# Pairing a minibinder with the pyruvate dehydrogenase complex repressor

A lone tyrosine was the only aromatic residue in this site on the pyruvate dehydrogenase complex repressor of Gammaproteobacteria. It sat at the end of a helix, near the target's N-terminal strand.

Target sequence: MTVKVTTQKVSDQVAERLEKLILDGSLPAGGKLASERDLALDYGVSRPSVRDAIKKLEAQGLVTRKQGDGTFVTKKLNDPFAEPLFELLANSPDSHYDLLEFRFALEGVTSYYAALRGTPSEFDDIRHAFLSIEQLADSEDLDLVAAAVVKFYLAIADASHNVMLLHLLRGLKDLLIHNVKENLVVFQSHNEIRQQLNLHRTELMETIVNGEPEQARQANRRHLAYIEKSLLALDQDNNKLQGSVRRLLSSPKR

Starting minibinder, 93 residues: SPADFTFEVREAETLLAEYDDDRRFRARVRRADADADDDDDELELLVFVNIDDDGGVTFNILYDEGKDELLDDFQASPSFAELLEELIRRARQ

In silico complex, binder last:
């Protein structure tokens, strides 16, 4: 008989639940939390444990107290780049796939417009950023590799000449680096996946600098879909967590 | 040395459980020689028990702030194993 024991403080579990509700929007920015008494009754825990959980959320910047009026979700969380929201997203297991979907929606467009609008100087920047990734092919410093990969995507975004897309992706730089690093960690022992990722980035760089907008968009889409497919396949082998099947591309023809 | 604890177990109602299949218990634990009025010697546990199809058992144990040392002492005692066995028995009912 196999026995596994884990321990956690009640306040940490309550804080984690409230964090999840803030992240998924059930507790909207600026919204008022239920009282400590009501939360304690609803969760079947002590009021001191709820109070400690709220203190943890306040220390994280996720809620603020208005003396005599209650506890409110911080209004700054309407800023998608606020530091407390970034940390919450970076550490949530489900937001890894949500970020891949976000990248899928936007990076195909930046790749398309980079190929359409890029100047020769910007194409040189993209080539140099790509070469930096290749120079790190055997590096075990995954932070350095992830930073180089994100620098490549940001060079593409710069060449797209869409100010909104560029500033959005620059604002997410640290989250993108985290996402890429997590993928690299998962794929570290899978040489065939790593080789395929290198081929995808090569195709992407070439289609952009050769001025092939639709091919660049499709190269980026294939790359990200391959990442998601690979993560899902390895995740089913090693994890119990899963939701409905997440697909970046419809698969009517399997 | 006497690492004696007593405990009382009851079913718990809580919305904290992530899994519908977990059995939920509340265990009140005290040192056997503790003064009955001393809250510093009392440990309230909220325990989620999952028994998988292969008979493997997972315990997720929640405890209050400021009780780390008391929990460590309890986990090191024979009474901890007795609690786990009682919870398995109840969860299988």
């Amino acid at each position: 008989m196999t026995v596994k024991v884990t321990t956690q403080k009640v306040s940490d579990q309550v804080a984690e639940r409230l964090e999840k509700l803030i992240l998924d929007g059930s507790l909207p920015a600026g919204g008022k939390l239920a009282s400590e008494r009501d939360l304690a009754l609803d969760y079947g825990v002590s009021r001191p444990s709820v109070r400690d959980a709220i203190k943890k959320l306040e220390a994280q910047g996720l809620v603020t107290r208005k003396q005599g009026d209650g506890t409110f979700v911080t209004k700054k969380l309407n800023d998608p780049f606020a530091e407390p929201l970034f940390e919450l997203l970076a550490n949530s297991p489900d937001s890894h796939y949500d970020l891949l979907e976000f990248r899928f929606a936007l990076e195909g467009v930046t790749s398309y417009y980079a190929a359409l609008r890029g100047t020769p100087s910007e194409f040189d920047d993209i080539r140099h950023a790509f070469l930096s990734i290749e120079q790190l092919a055997d590096s075990e410093d995954l932070d350095l590799v992830a930073a180089a990969v994100v620098k490549f995507y940001l060079a593409i975004a710069d060449a797209s000449h869409n100010v909104m897309l560029l500033h959005l992706l620059r604002g997410l730089k640290d989250l993108l680096i985290h996402n890429v690093k997590e993928n690299l960690v998962v794929f570290q022992s899978h040489n065939e996946i790593r080789q395929q990722l290198n081929l995808h980035r090569t195709e992407l760089m070439e289609t952009i600098v050769n001025g092939e907008p639709e091919q660049a968009r499709q190269a980026n889409r294939r790359h990200l879909a391959y990442i998601e497919k690979s993560l899902l396949a390895l995740d089913q082998d090693n994890n119990k967590l899963q939701g409905s099947v997440r697909r970046l591309l419809s698969s009517p023809k399997r | 040395s006497p690492a004696d604890f007593t405990f009382e177990v009851r079913e718990a109602e809580t919305l904290l459980a992530e899994y519908d299949d977990d059995r939920r218990f509340r265990a009140r634990v005290r040192r056997a020689d503790a003064d009955a009025d001393d809250d510093d010697d009392e440990l309230e546990l909220l325990v989620f028990v999952n028994i998988d199809d292969d008979g493997g058992v997972t315990f997720n144990i929640l405890y209050d702030e400021g009780k780390d040392e008391l929990l460590d002492d309890f986990q090191a005692s024979p009474s901890f194993a007795e609690l786990l066995e009682e919870l398995i028995r109840r969860a299988r009912q």

All structures and binding outcomes here were computed, and none was measured experimentally.

The binder's fourth strand paired with the target's N-terminal strand, while a binder loop lay against the tyrosine, Y43. Each variant was made from the best design so far, called the template.

## The paired strand and its flanking loops

E65Q replaced a binder loop glutamate that formed salt bridges with target K9 and K56 and hydrogen-bonded to S11, but lay near the acidic D12 and D52. The calculation was indifferent, and the template stayed. Q65 touched and hydrogen-bonded to K9, so relief from repulsion may have offset the lost salt bridges.

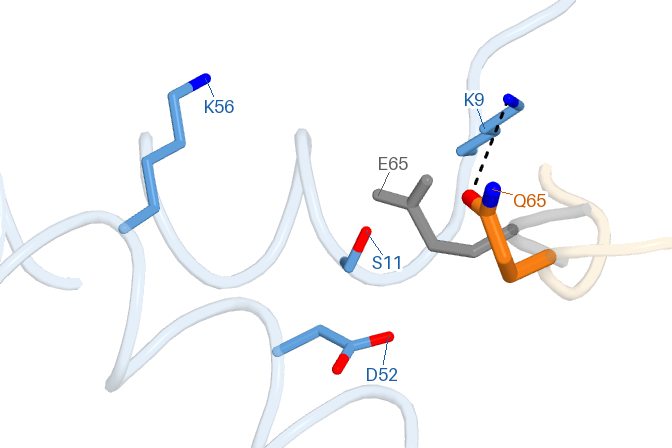
E65Q, with the old side chain gray, the new one orange, and target K9, S11, D52 and K56 blue. Here and below, any dashes link polar atoms that lie close in one sampled model; the discussion ignores those that don't recur across predictions.

L16G, V57M and Y63V came together. Binder L16 had rested against target Q13 and Y43, V57 had paired with T2 and K4, and Y63 had covered T7, Q8 and K9. The variant was disfavored. Both strand positions kept their backbone hydrogen bonds, but side-chain packing at 16 and 63 largely vanished, a plausible cause.

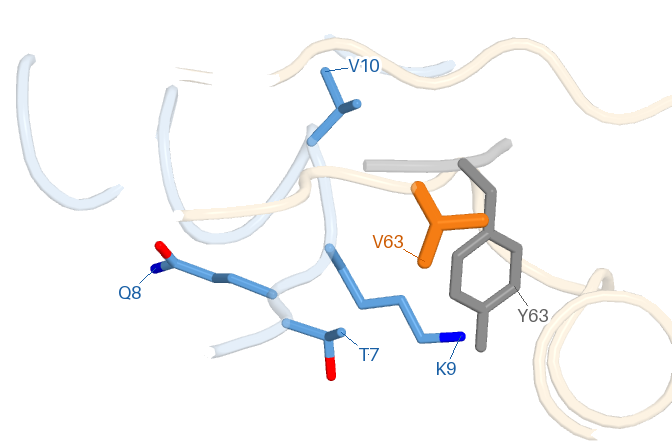
Y63V beside target T7, Q8, K9 and V10.

L16S, I61M and L62P changed the same loop leucine and two strand residues: I61 had paired with target T6 and Q8, and L62 had contacted Q8, V10 and Q13. The calculation strongly disfavored this combination and gave no reliable placement. Proline fits strands poorly and was a likely culprit, though its effect was not isolated.

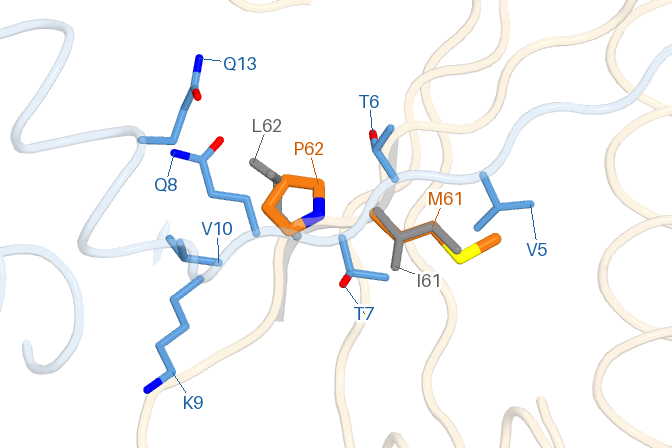
I61M and L62P overlaid on the template, with target T6, Q8, V10 and Q13.

E65R reversed the charge of the binder glutamate that bridged to target K9 and K56. It was neither favored nor disfavored, and was not kept. R65 formed a salt bridge with target D52 instead, suggesting that this mixed patch could accommodate either charge.

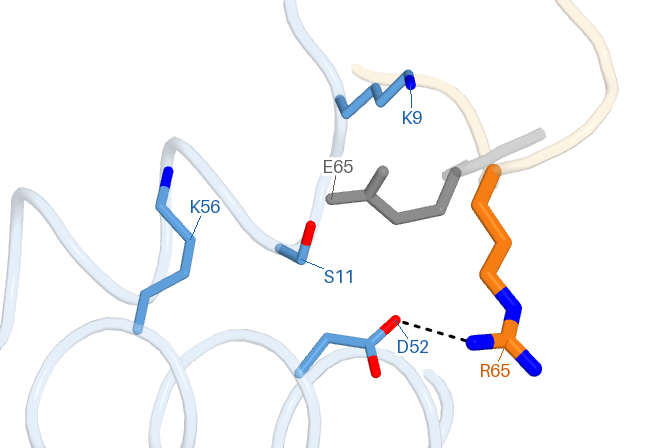
E65R among target K9, S11, D52 and K56.

L62F put an aromatic ring where the binder leucine met target Q8, V10 and Q13. The replacement was disfavored. F62 touched the same residues, so the contacts offered no explanation, although the rigid ring may have fitted less comfortably.

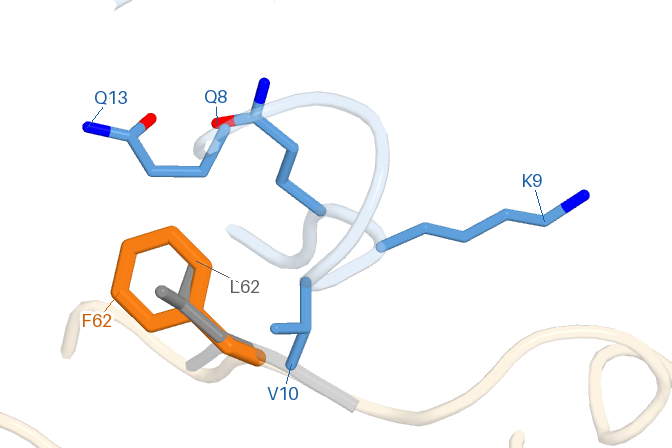
L62F with target Q8, K9, V10 and Q13.

F59V shortened a binder strand residue that lay against target V3 and V5 and paired with K4 and T6. The calculation favored it, and it became the template. V59 kept the backbone bonds but gave up the packing, while binder T14 and L15 gained contact with target Y43, and L15 a backbone bond to D42. Valine's β-branched shape suits strands and may have steadied the pairing.

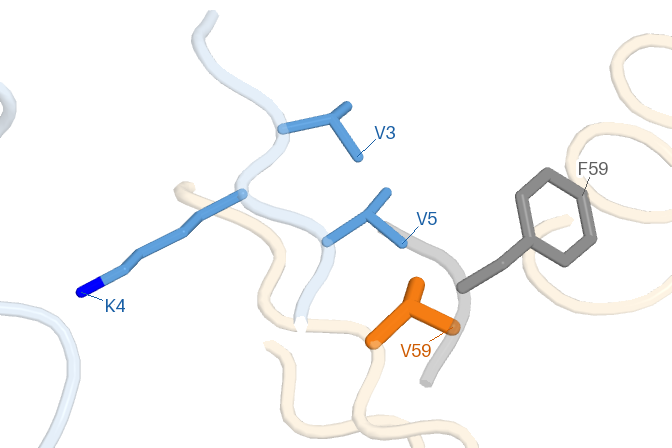
F59V opposite target V3, K4 and V5.

T14S, G56D and N60L were combined. Binder T14 had touched target Y43 and hydrogen-bonded to its backbone, G56 had grazed T2, and N60 had hydrogen-bonded to T6. This variant was favored, and all three replacements entered the template. S14 kept the hydrogen bond without the packing, D56 bonded to the T2 backbone, L60 leaned on T6, and binder V59 now reached target V5. A better-secured strand was a plausible reason, but no single replacement could be credited.

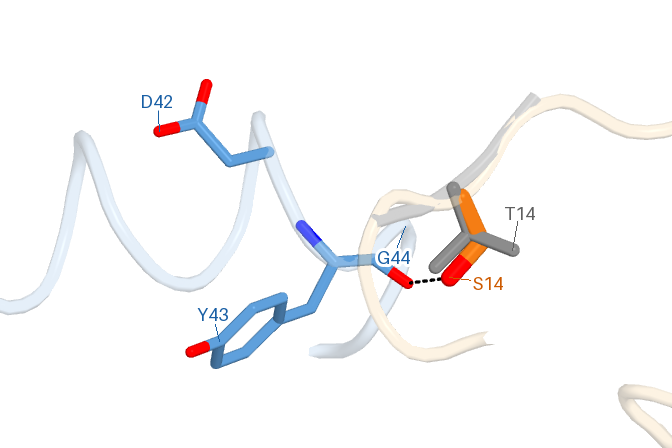
T14S beside target D42, Y43 and G44.

## The loops and the rim of the site

E13T, E18Q and F48I altered peripheral binder positions. E13 had brushed target G44, E18 had brushed R17, and F48, in the third strand, had no lasting target contact. The set was disfavored. T13 lost its faint contact, and binder L15 lost its backbone hydrogen bonds to target R17 and D42, suggesting an indirect disturbance of the loop.

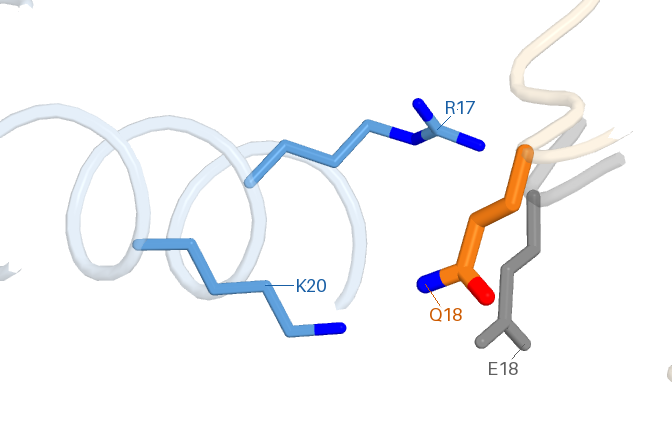
E18Q near target R17 and K20, with the template overlaid on the variant.

E13T and E18Q were also combined with T58E, at a binder strand position that only skimmed target K4. The calculation disfavored this heavily and could not place the binder with confidence. Suspicion fell on T58E, since the other two replacements had previously allowed a defined complex.

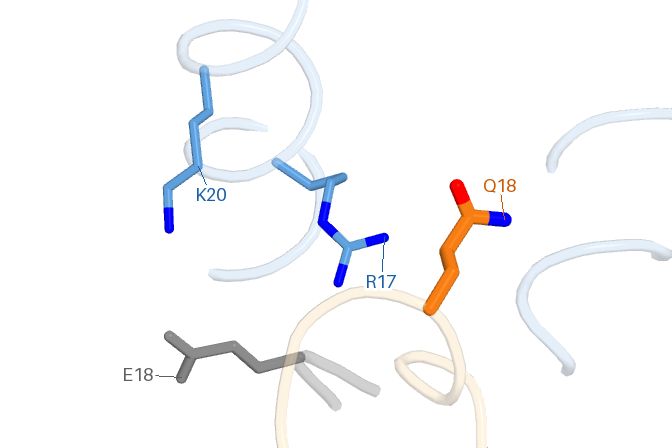
E18Q overlaid on the template, near target R17 and K20.

R26H, E42T and D64E were spread across the binder. R26 had hydrogen-bonded to the target G44 backbone, E42 had no stable target partner, and D64 had lightly touched V10 and S49. The outcome was essentially unchanged, so the template stood. H26 lost the hydrogen bond and binder Y63 left target T7, while E64 bonded to target S46, perhaps an even trade.

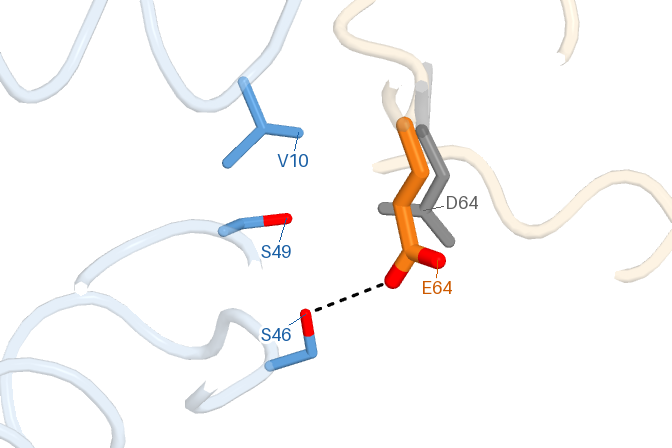
D64E with target V10, S46 and S49.

A3G removed a methyl group near the binder's N-terminus, outside the interface. The calculation showed no preference, and it was not adopted. Glycine likewise made no persistent target contact.

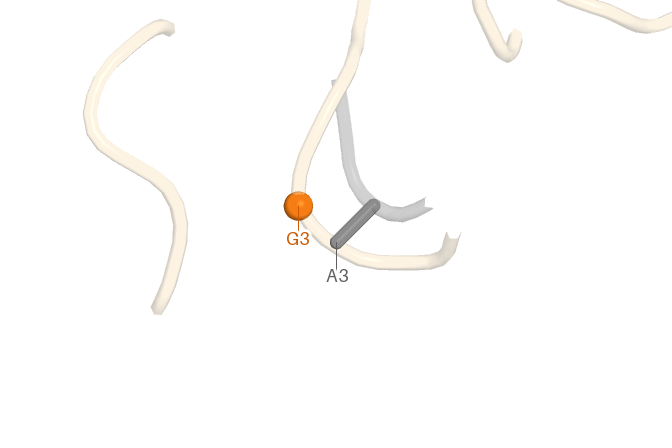
A3G, with no target residue close enough to draw.

E13L, L16E and T58Y changed two marginal binder contacts, with target G44 and K4, and the leucine now nestled among target Q13, V14, R17 and Y43. The variant was strongly disfavored, with no dependable binding geometry. A carboxylate in that partly hydrophobic niche was probably costly, though the other replacements could have contributed.

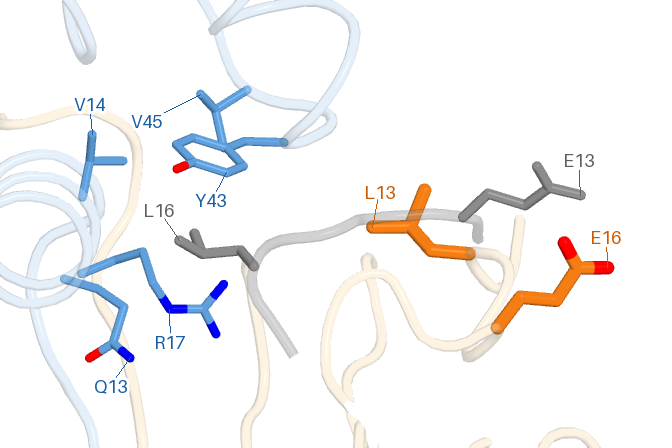
L16E and E13L overlaid on the template, with target Q13, V14, R17, Y43 and V45.

E18Q alone neutralized the binder glutamate at the edge of target R17. It came out level with the template and was not retained. Q18 made the same glancing contact, so this charge appeared to matter little.

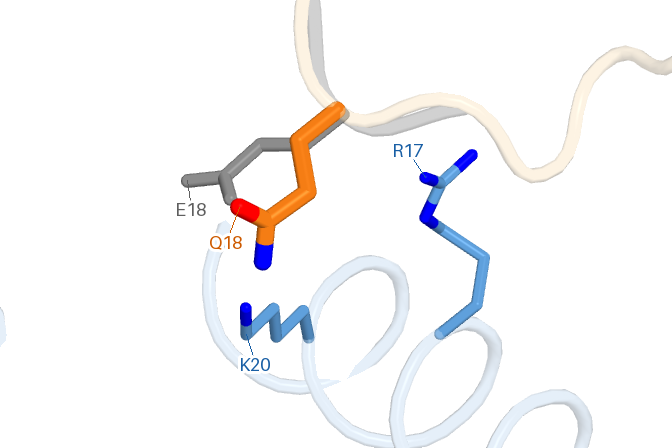
E18Q beside target R17 and K20.

## Side chains along the strand pair

T58E alone replaced the binder threonine that skimmed target K4. It was disfavored by a wide margin, and no trustworthy complex emerged. This replacement was therefore enough to account for the earlier result with E13T and E18Q. The slight contact did not explain it, especially as lysine should attract glutamate, but losing threonine's strand preference may have mattered.

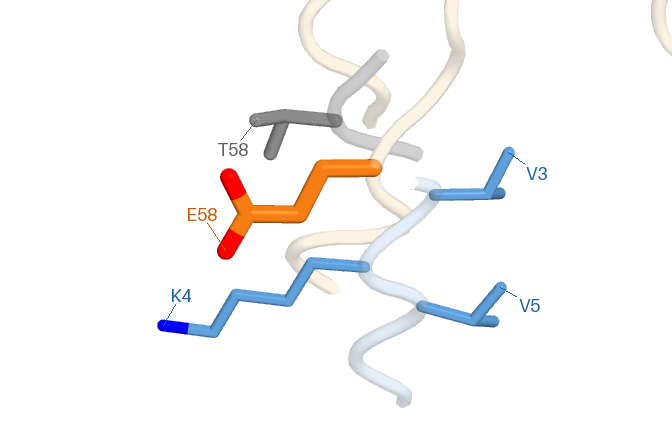
T58E overlaid on the template, opposite target V3, K4 and V5.

S14R, Y63Q and E65Y replaced the binder serine bonded to target Y43, the tyrosine covering T7 to K9, and the glutamate engaging K9 and S11. The calculation strongly disfavored them together. R14 lost contact, Q63 kept only its backbone bonds, Y65 moved onto target P48, and binder L15 released R17 and D42. New packing elsewhere apparently could not offset these losses.

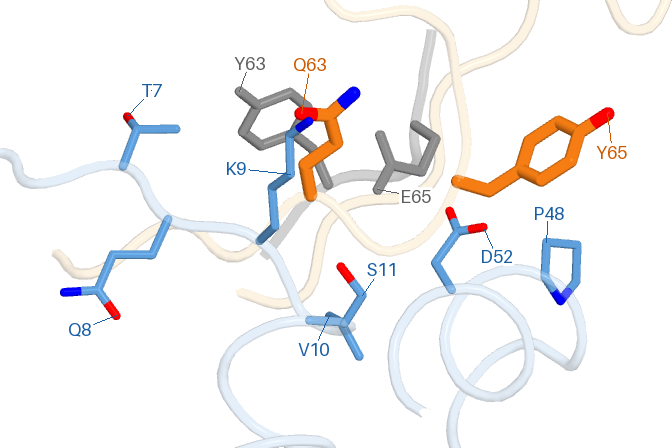
Y63Q and E65Y with target T7, Q8, K9, S11 and P48.

V59E introduced a charge where the binder valine touched target V5 and paired with K4 and T6. The replacement was sharply disfavored, leaving the binder's position uncertain. Glutamate probably suited neither the hydrophobic neighbor nor the strand conformation.

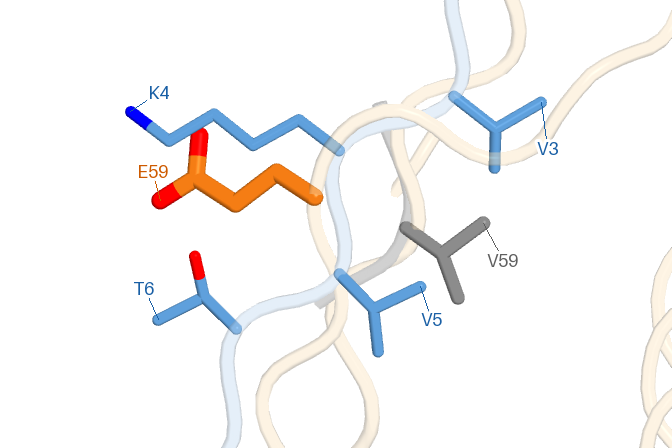
V59E overlaid on the template, with target V3, K4, V5 and T6.

E13T, V59S and L84M changed the binder glutamate near target G44 and two residues touching target V5, one in the strand and one in the second helix. The calculation disfavored the variant greatly and gave no reliable pose. Serine's polarity and weaker strand preference offered a reason consistent with V59E, but its share was not isolated.

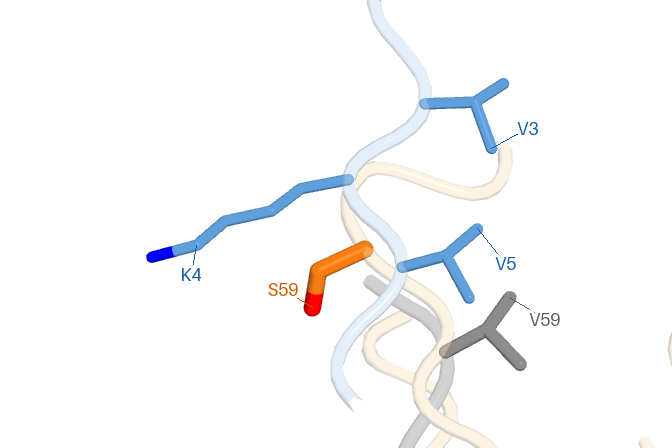
V59S overlaid on the template, with target V3, K4 and V5.

## The whole interface

The best design carried T14S, G56D, F59V and N60L. The calculation favored it strongly over the start and predicted its interface with confidence.

Final sequence: SPADFTFEVREAESLLAEYDDDRRFRARVRRADADADDDDDELELLVFVNIDDDGDVTVLILYDEGKDELLDDFQASPSFAELLEELIRRARQ

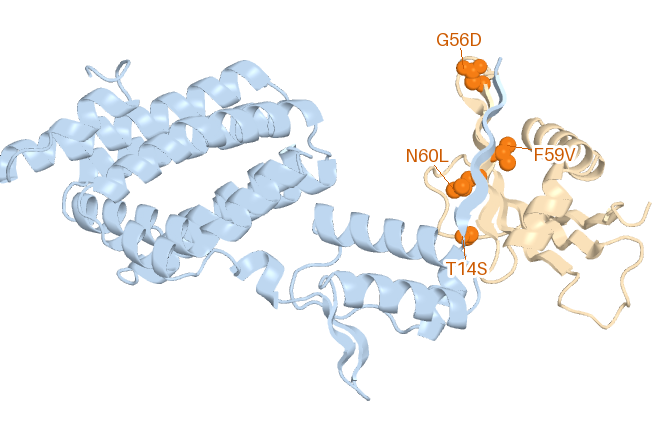
The final complex, with the target pale blue, the binder pale orange, and side chains that differ from the start as orange spheres.

The predictions favored a binder strand pairing through positions 57, 59, 61 and 63 with the target backbone from T2 to V10. Single replacements supported threonine over glutamate at 58, compact hydrophobic valine over phenylalanine or glutamate at 59, and leucine over phenylalanine at 62. Combined replacements pointed less firmly to an aromatic residue at 63, leucines at 16 and 60, aspartate at 56, and a small hydroxyl side chain at 14 to bond with target Y43.

Binder position 65 tolerated glutamate, glutamine or arginine. The calculations argued against glutamate at 58 or 59 and, more tentatively, against proline in the paired strand or changes that loosened binder L15 and L16 from target R17, D42 and Y43.